Design review of a nanobody against a Phytohabitans integrase domain

The target is an AP2-like integrase N-terminal domain-containing protein from Phytohabitans, and the sequence may cover only one domain of it.

Target sequence: MARLAKLVEQANLISHEPIPGTPGVLVQVQLHHDRDRGWWEVTARETRGDRRKTQQRYQSEQEAQEVLGRVYALYEGQGRWEVQNYRER

The starting binder is a 119-residue nanobody, numbered sequentially like the target rather than by an antibody scheme.

Starting sequence: EVQLVESGGGLVQPGGSLRLSCAASGFPIKDNNSSWVRQAPGKGLEWVSYINSSTGRTNYADSVKGRFTISRDNSKNTLYLQMNSLRAEDTASYYCARARTGNAPFAVWGQGTLVTVSS

Here is the predicted structure of the unmutated complex.
């Protein structure tokens, strides 16, 4: 499926406890905005275990940003977030 | 149905202590990483403490190290936060949260319990 949504924000959780031979990034989170369909999509990708991908759509940026804030706060004890913002591109 | 309910908040003087509880239902606390997160009035969310379900390893924000202790009682399916040497800057609503997404898209959160540290 061709992706028409714009990447607005991306964050990588860098593990505090590196394990040789495994990725140092535990979770990648992305926020996309689909201008044509009007929704905001949060995607989380785990790099260990089942390597689960989770996606959820919201009708407003405020809802999506609230979810991002909760995810950032929740996982902070396991690593350090490196966040990139693409809103002005 | 998965639920987390916080309790134990209240008004306490600087230097005092409180123990917060987080009762879990719908899942075993021993099988899930757990965190405490707080939100001071008018501010954003701040991570406080974490316990790994598999290893029992704990971690703390620098602002609370040496004063707060996370623990759990698996027989009661309950997570705890012992808070000692409380300071005015610890005033916040405290939330417990399941750190692992599991089958849910994101975290499960409680409704919070208010801690006020004031003279």
């Amino acid at each position: 499926m061709a992706r028409l949504a714009k990447l607005v924000e991306q964050a990588n959780l860098i593990s505090h406890e590196p394990i040789p031979g495994t990725p140092g990034v535990l979770v990648q989170v992305q926020l996309h905005h689909d201008r044509d369909r009007g929704w905001w999509e949060v995607t989380a990708r785990e790099t260990r275990g089942d390597r689960r991908k989770t996606q959820q759509r919201y009708q407003s940026e405020q809802e999506a940003q609230e979810v991002l804030g909760r995810v950032y706060a929740l996982y902070e004890g396991q690593g350090r977030w490196e966040v990139q913002n693409y809103r002005e591109r | 149905e998965v639920q987390l309910v916080e309790s134990g908040g209240g008004l306490v003087q600087p230097g005092g202590s409180l123990r917060l509880s987080c009762a879990a239902s719908g899942f075993p606390i021993k099988d899930n990483n757990s965190s405490w997160v707080r939100q001071a009035p008018g501010k954003g969310l701040e991570w406080v403490s974490y316990i790994n379900s598999s290893t029992g390893r704990t971690n703390y924000a620098d602002s609370v190290k040496g004063r707060f202790t996370i623990s759990r009682d698996n027989s009661k399916n309950t997570l705890y936060l012992q808070m000692n040497s409380l300071r005015a800057e610890d005033t916040a609503s405290y939330y417990c949260a399941r750190a692992r997404t599991g089958n849910a898209p994101f975290a499960v959160w409680g409704q919070g319990t208010l801690v006020t540290v004031s003279s």

The site combines a helical stretch of the target, V67 to Q78, with strands around A44 and T54 and loop residues such as E17 and R52. All structures and outcomes here are computed predictions and may not reflect real binding. Each design edits the parent sequence, meaning the best binder so far, and is compared with it.

The first design is N103I, at a CDR3 asparagine with no steady hold on the target. Predicted engagement of the target persists essentially unchanged, and the parent sequence stays. Isoleucine finds no lasting partner either, so its hydrophobic surface probably goes unused.

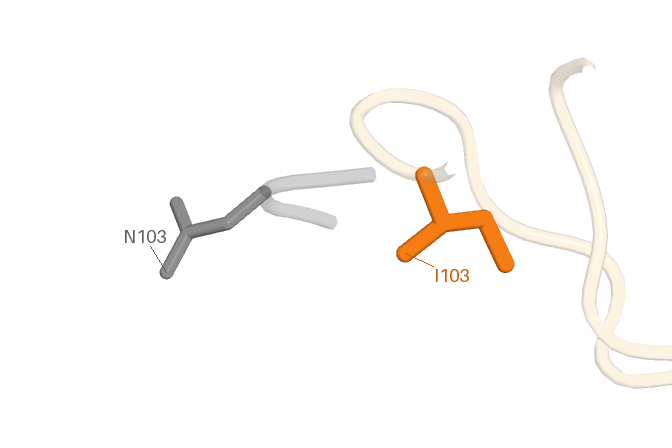
N103I, with the old binder laid onto the new pose, the old side chain gray, the new one orange, and no target residue (blue in these close-ups) near enough to draw. Dashes in these pictures mark polar contacts in a single prediction; the discussion ignores those that don't recur across predictions.

N103S puts a small polar residue in place of the same unengaged asparagine. This variant is expected to bind on par with the parent sequence, which is retained. Serine also makes no steady contact. Binder P105 gains target A44 while binder F106 loses target V42, V67 and V71, a rearrangement with little apparent net effect.

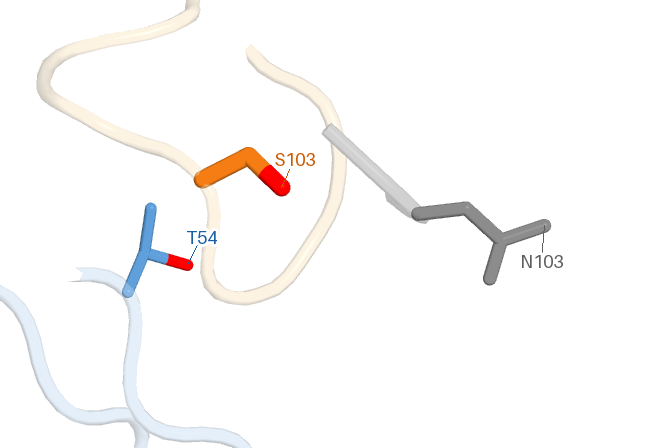
N103S near target T54, with the old binder laid onto the new pose.

T101L replaces a CDR3 threonine that hydrogen bonds to target E46. Predicted binding goes up, and this becomes the parent sequence. Leucine lies against target A44, R45, E46, R52 and Y75, and its backbone hydrogen bonds to E46 and Y75. Binder W109 also gains target L74. Charged side chains have nonpolar stems, which likely helps leucine fit this polar-looking patch.

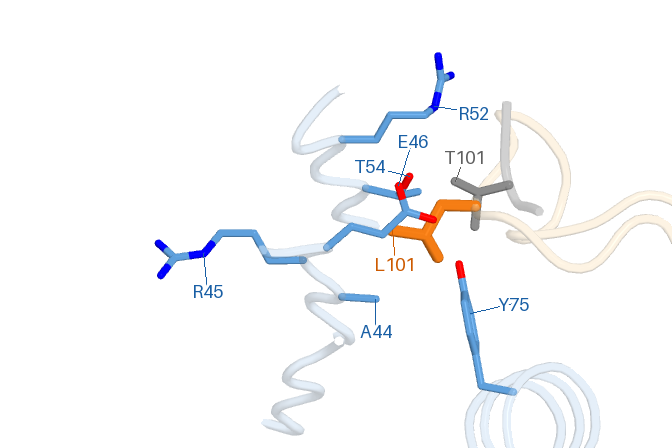
T101L among target A44, R45, E46, R52, T54 and Y75.

A99G+L101T+G102R changes three CDR3 residues: A99 rests on target L74, L101 fills the patch just described, and the G102 backbone bonds to target T54. Introducing these edits leaves predicted affinity about the same, and none is kept. Glycine only grazes target L74 and Y75, threonine has no steady contact, and the new arginine sits near the like charge of target R52. New hydrogen bonds from binder R100 to target T54 and the R52 backbone may compensate, suggesting that the loop can manage without leucine.

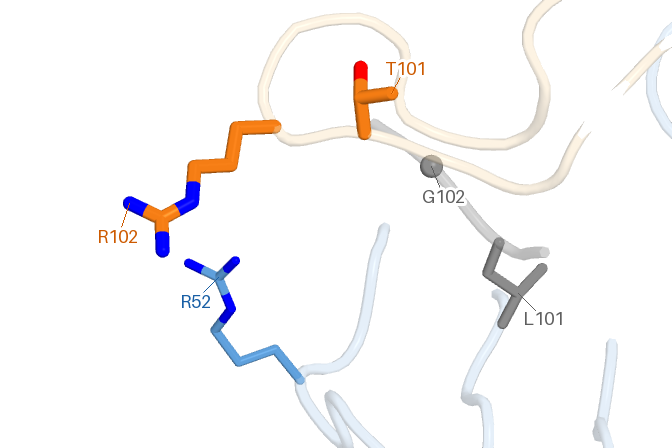
L101T and G102R near target R52, with the old binder laid onto the new pose.

R57A+R100K+L101F alters CDR2 R57, which touches target E17, along with L101 and R100, the latter salt-bridged to target D50 but close to target R52. Modelled engagement wanes, so the parent sequence stands. Alanine loses E17, and lysine trades the salt bridge for a backbone bond to target Y75. Phenylalanine contacts target V27, A44, E46 and Y75 but gives up R45, R52 and the backbone bond to E46. Any of these losses could be responsible.

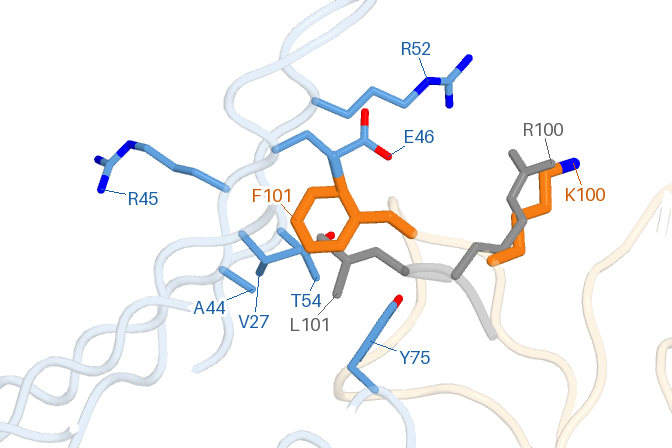
L101F and R100K with target V27, A44, R45, E46, R52, T54 and Y75.

Y50Q changes a CDR2 tyrosine lying against target G77 and Q78, at the end of the helix. The variant is expected to bind far more weakly than the parent sequence and is dropped. Glutamine keeps only Q78, and binder L101 loses its backbone bond to target E46. A flat ring probably covers the exposed backbone at G77 better than a flexible amide can.

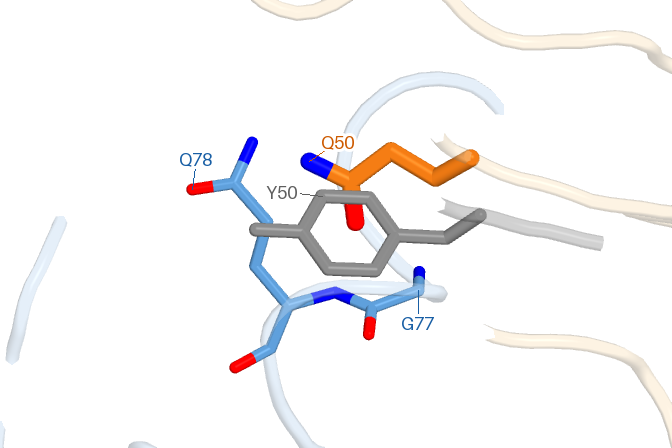
Y50Q beside target G77 and Q78.

Y50Q+R100W+F106G combines that edit with changes to R100, the partner of target D50, and to CDR3 F106, which is nestled among target V42, A44, T54, Q56, Y58, V67 and V71. Predicted binding goes down, and the parent sequence stays. Glutamine again keeps only Q78, glycine scarcely reaches V71, and binder N59 loses its bond to target G77. Tryptophan spreads over target A44, R45, E46, R52, T54 and Y75, hydrogen bonding to E46 and Y75. That may be why the drop is smaller than with Y50Q alone, though its effect is not isolated.

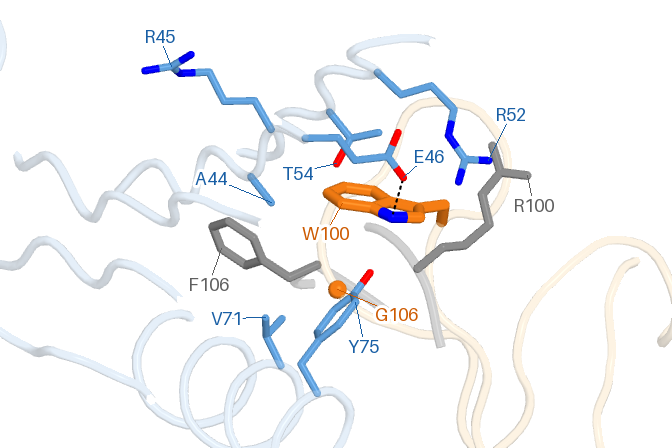
R100W and F106G with target A44, R45, E46, R52, T54, V71 and Y75, the old binder laid onto the new pose.

S35K replaces a CDR1 serine that hydrogen bonds to the backbone of target L74. Introducing it greatly decreases predicted affinity, and it is discarded. The complex no longer has a reliable pose, so no new contacts can be trusted. A long, charged side chain plausibly has no room where serine sits so close to the helix.

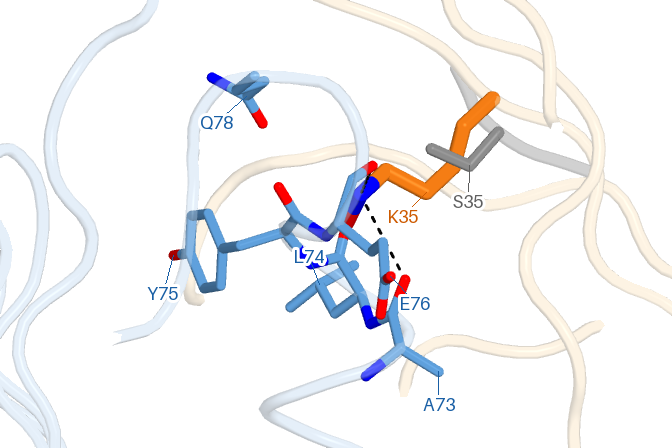
S35K near target A73, L74, Y75, E76 and Q78.

R100N+A104G+P105D changes the arginine near target D50 and R52, an alanine with no steady contact, and a proline that brushes target R70. Predicted engagement intensifies, and all three edits enter the parent sequence. Each new residue hydrogen bonds through its backbone: N100 to target Y75, G104 to Q56 and D105 to T54. Binder V37 and A97 gain target L74, while binder L101 loses Y75. A more pliable loop and relief of the repulsion from R52 may both help, but no single edit can be credited.

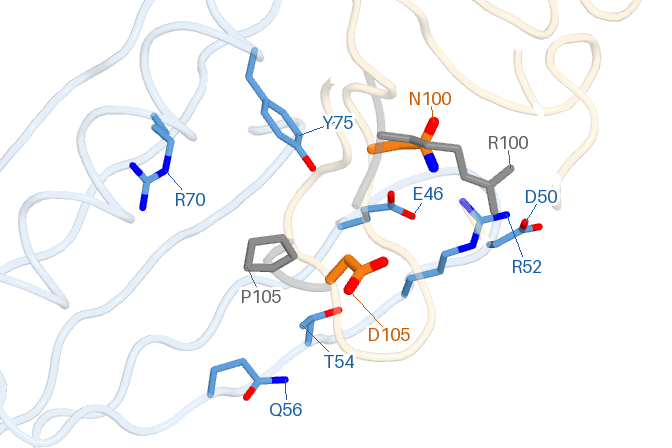
R100N and P105D with target E46, D50, R52, T54, Q56, R70 and Y75.

A99P replaces an alanine whose backbone now bonds to target Q78. The variant is predicted to bind more strongly than the parent sequence, and it takes over that role. Proline rests on target L74 and Y75, and binder G102 gains a backbone-to-backbone bond with target K53, although binder V37 and A97 let go of L74. The ring likely supplies nonpolar contact while steadying the loop in a shape that meets the strand.

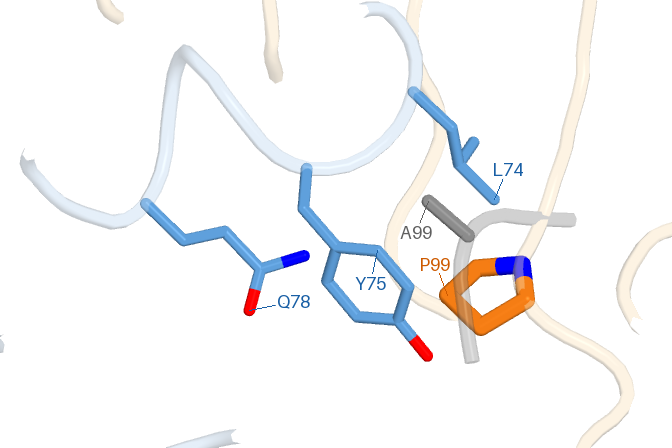
A99P against target L74, Y75 and Q78.

N33T+L101F+D105G edits CDR1 N33, lightly touching target Q78, L101, seated on target A44, R45 and R52, and D105, now only grazing target T54. Predicted binding goes down sharply, and the edits are left behind. Threonine remains marginal and the glycine backbone bonds to T54. Phenylalanine keeps the leucine's partners and adds target V27, E46, K53 and Y75. These contacts do not explain the drop. L101F has now appeared in two unfavorable combinations, but in neither is it isolated.

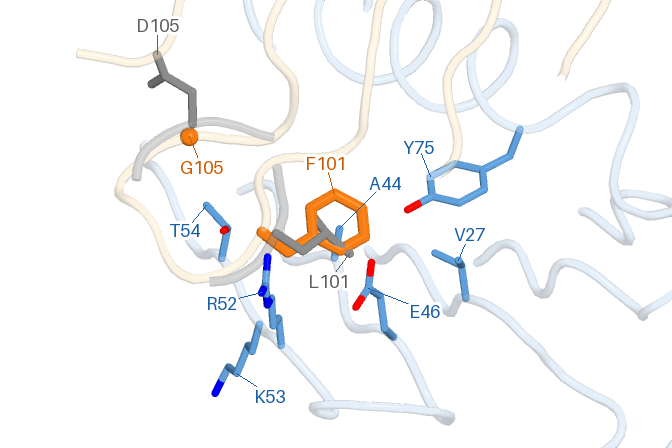
L101F and D105G with target V27, A44, E46, R52, K53, T54 and Y75.

D105L changes only the aspartate that grazes target T54. Introducing it greatly lowers predicted affinity, so aspartate stays. Leucine reaches target V42, A44, T54 and V67, while binder G102 loses its bond to target K53. Binder F106 already uses all four of those partners, so leucine may be pulling the loop out of position to enter an occupied pocket.

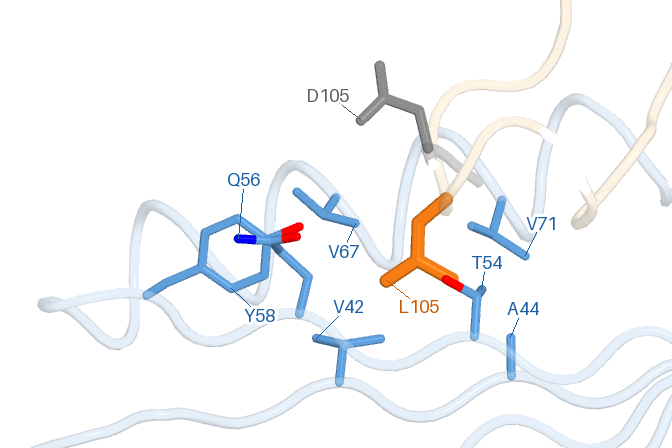
D105L with target V42, A44, T54, Q56, Y58, V67 and V71.

F106M replaces the ring that sits among target V42, A44, T54, Q56, V67 and V71. Modelled engagement wanes steeply, and the parent sequence is kept. Methionine holds the other partners but loses Q56 and V67. A slimmer, flexible chain probably cannot span this pocket between strands and helix as a ring does.

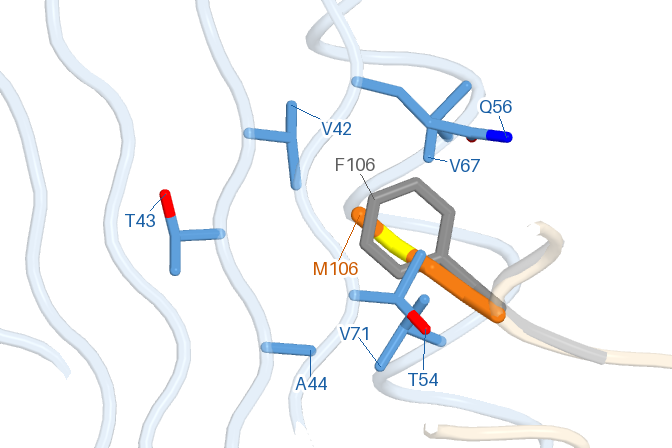
F106M with target V42, T43, A44, T54, Q56, V67 and V71.

N100L swaps an asparagine that by now makes only faint contact with target T54. The variant is expected to bind more weakly than the parent sequence and is not adopted. Leucine touches T54 just as faintly, so the contacts offer no explanation. Asparagine may better suit the shape or solvent exposure of this loop.

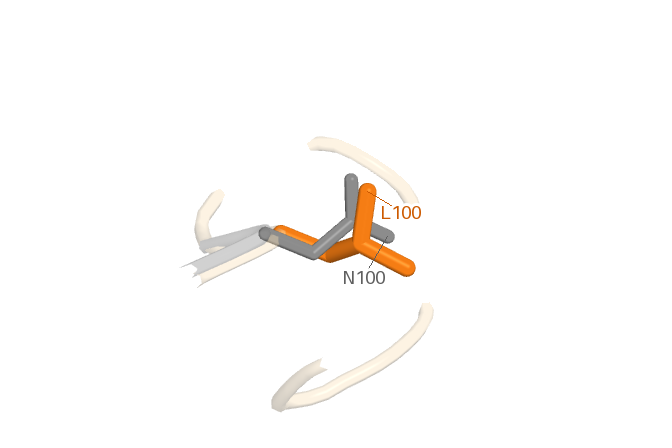
N100L, with no target residue near enough to draw.

G102F replaces the glycine whose backbone bonds to target K53 and T54. Predicted binding falls steeply, and glycine remains. Phenylalanine keeps the T54 bond but not the K53 bond, and binder L101 slips off target R45 and R52 while gaining E46. The present loop shape probably depends on glycine. Arginine was tolerated here earlier, but alongside other edits and before the K53 bond had formed.

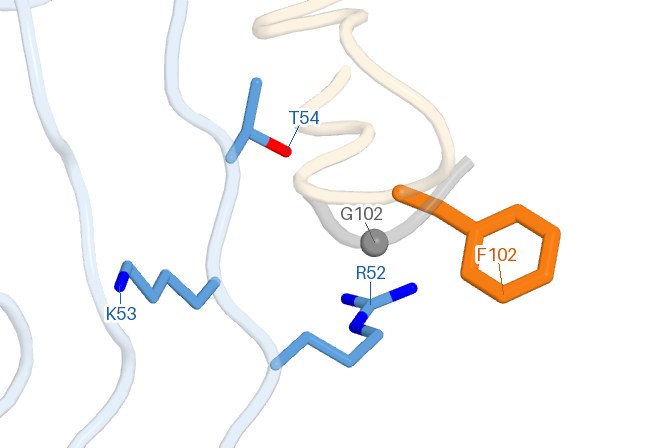
G102F beside target R52, K53 and T54.

N59E changes a CDR2 asparagine that hydrogen bonds to the backbone of target G77. Introducing it leaves predicted affinity roughly unchanged, and the parent sequence stays. Glutamate makes only glancing contact with G77, which suggests that the lost bond contributes little.

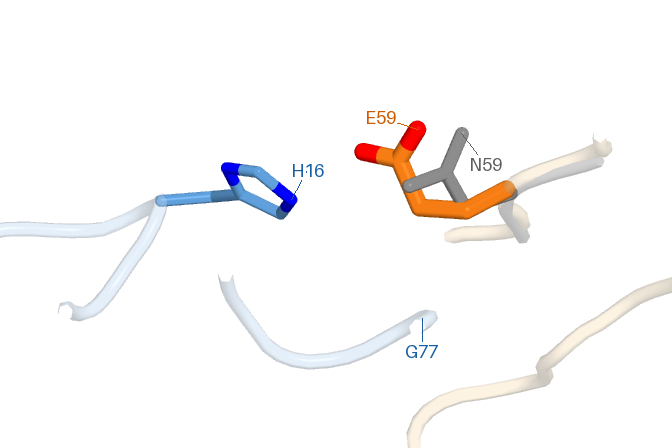
N59E near target H16 and G77.

A97D replaces an alanine at the base of CDR3 that lightly touches target L74. Predicted engagement wanes sharply, and the edit is set aside. Aspartate presses against L74, and binder L101 gains target E46. Placing a carboxylate against a leucine likely costs it water without offering a polar partner in return.

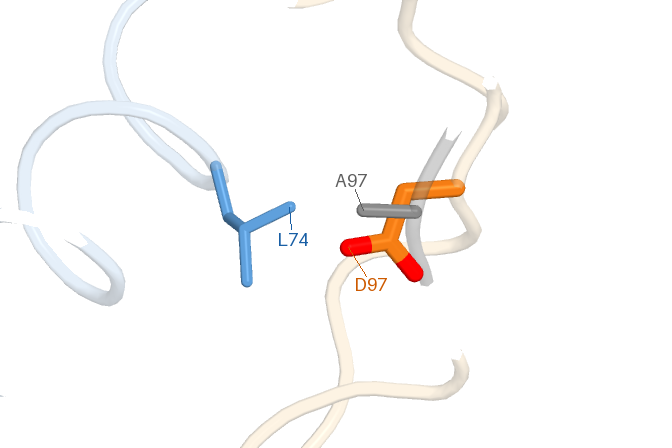
A97D against target L74.

The best design overall is the starting binder with A99P+R100N+T101L+A104G+P105D, all in CDR3. It is predicted to bind far better than the start, with a confidently modelled interface.

Final sequence: EVQLVESGGGLVQPGGSLRLSCAASGFPIKDNNSSWVRQAPGKGLEWVSYINSSTGRTNYADSVKGRFTISRDNSKNTLYLQMNSLRAEDTASYYCARPNLGNGDFAVWGQGTLVTVSS

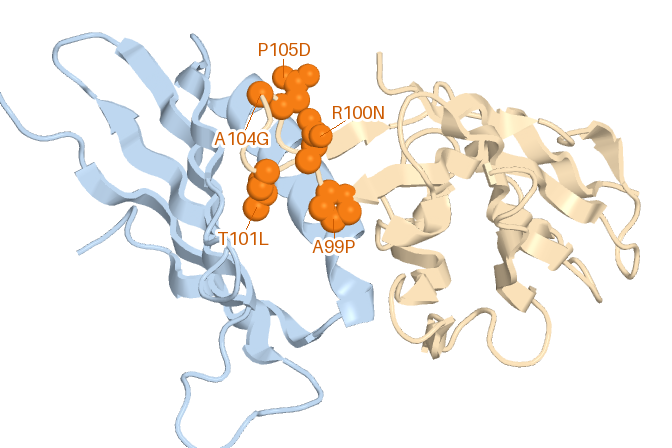
The whole final complex, with the target pale blue, the binder pale orange and the side chains that differ from the start as orange spheres.

Along the target helix, the predictions favor a small hydrogen-bonding residue at binder 35, an aromatic ring at 50 over target G77 and Q78, and proline at 99 against target L74 and Y75. Binder framework residues V37, L45, W47 and W109 also line this helix, and binder R57 pairs with target E17, though none is tested alone.

On the strands, the predictions favor leucine at binder 101 over target A44, R45 and R52, and phenylalanine at 106 in the pocket bounded by target V42, V67 and V71. Glycines at binder 102 and 104 present their backbones to target K53, T54 and Q56, and asparagine at 100 and aspartate at 105 both fare better than leucine. Binder positions 59 and 103 tolerate the edits tried. The changes to avoid are lysine at 35 or aspartate at 97 near target L74, loss of the ring at 50 or 106, and bulky hydrophobic residues at 102 or 105, where added contact or bulk seems to come at the cost of backbone pairing with the target strand.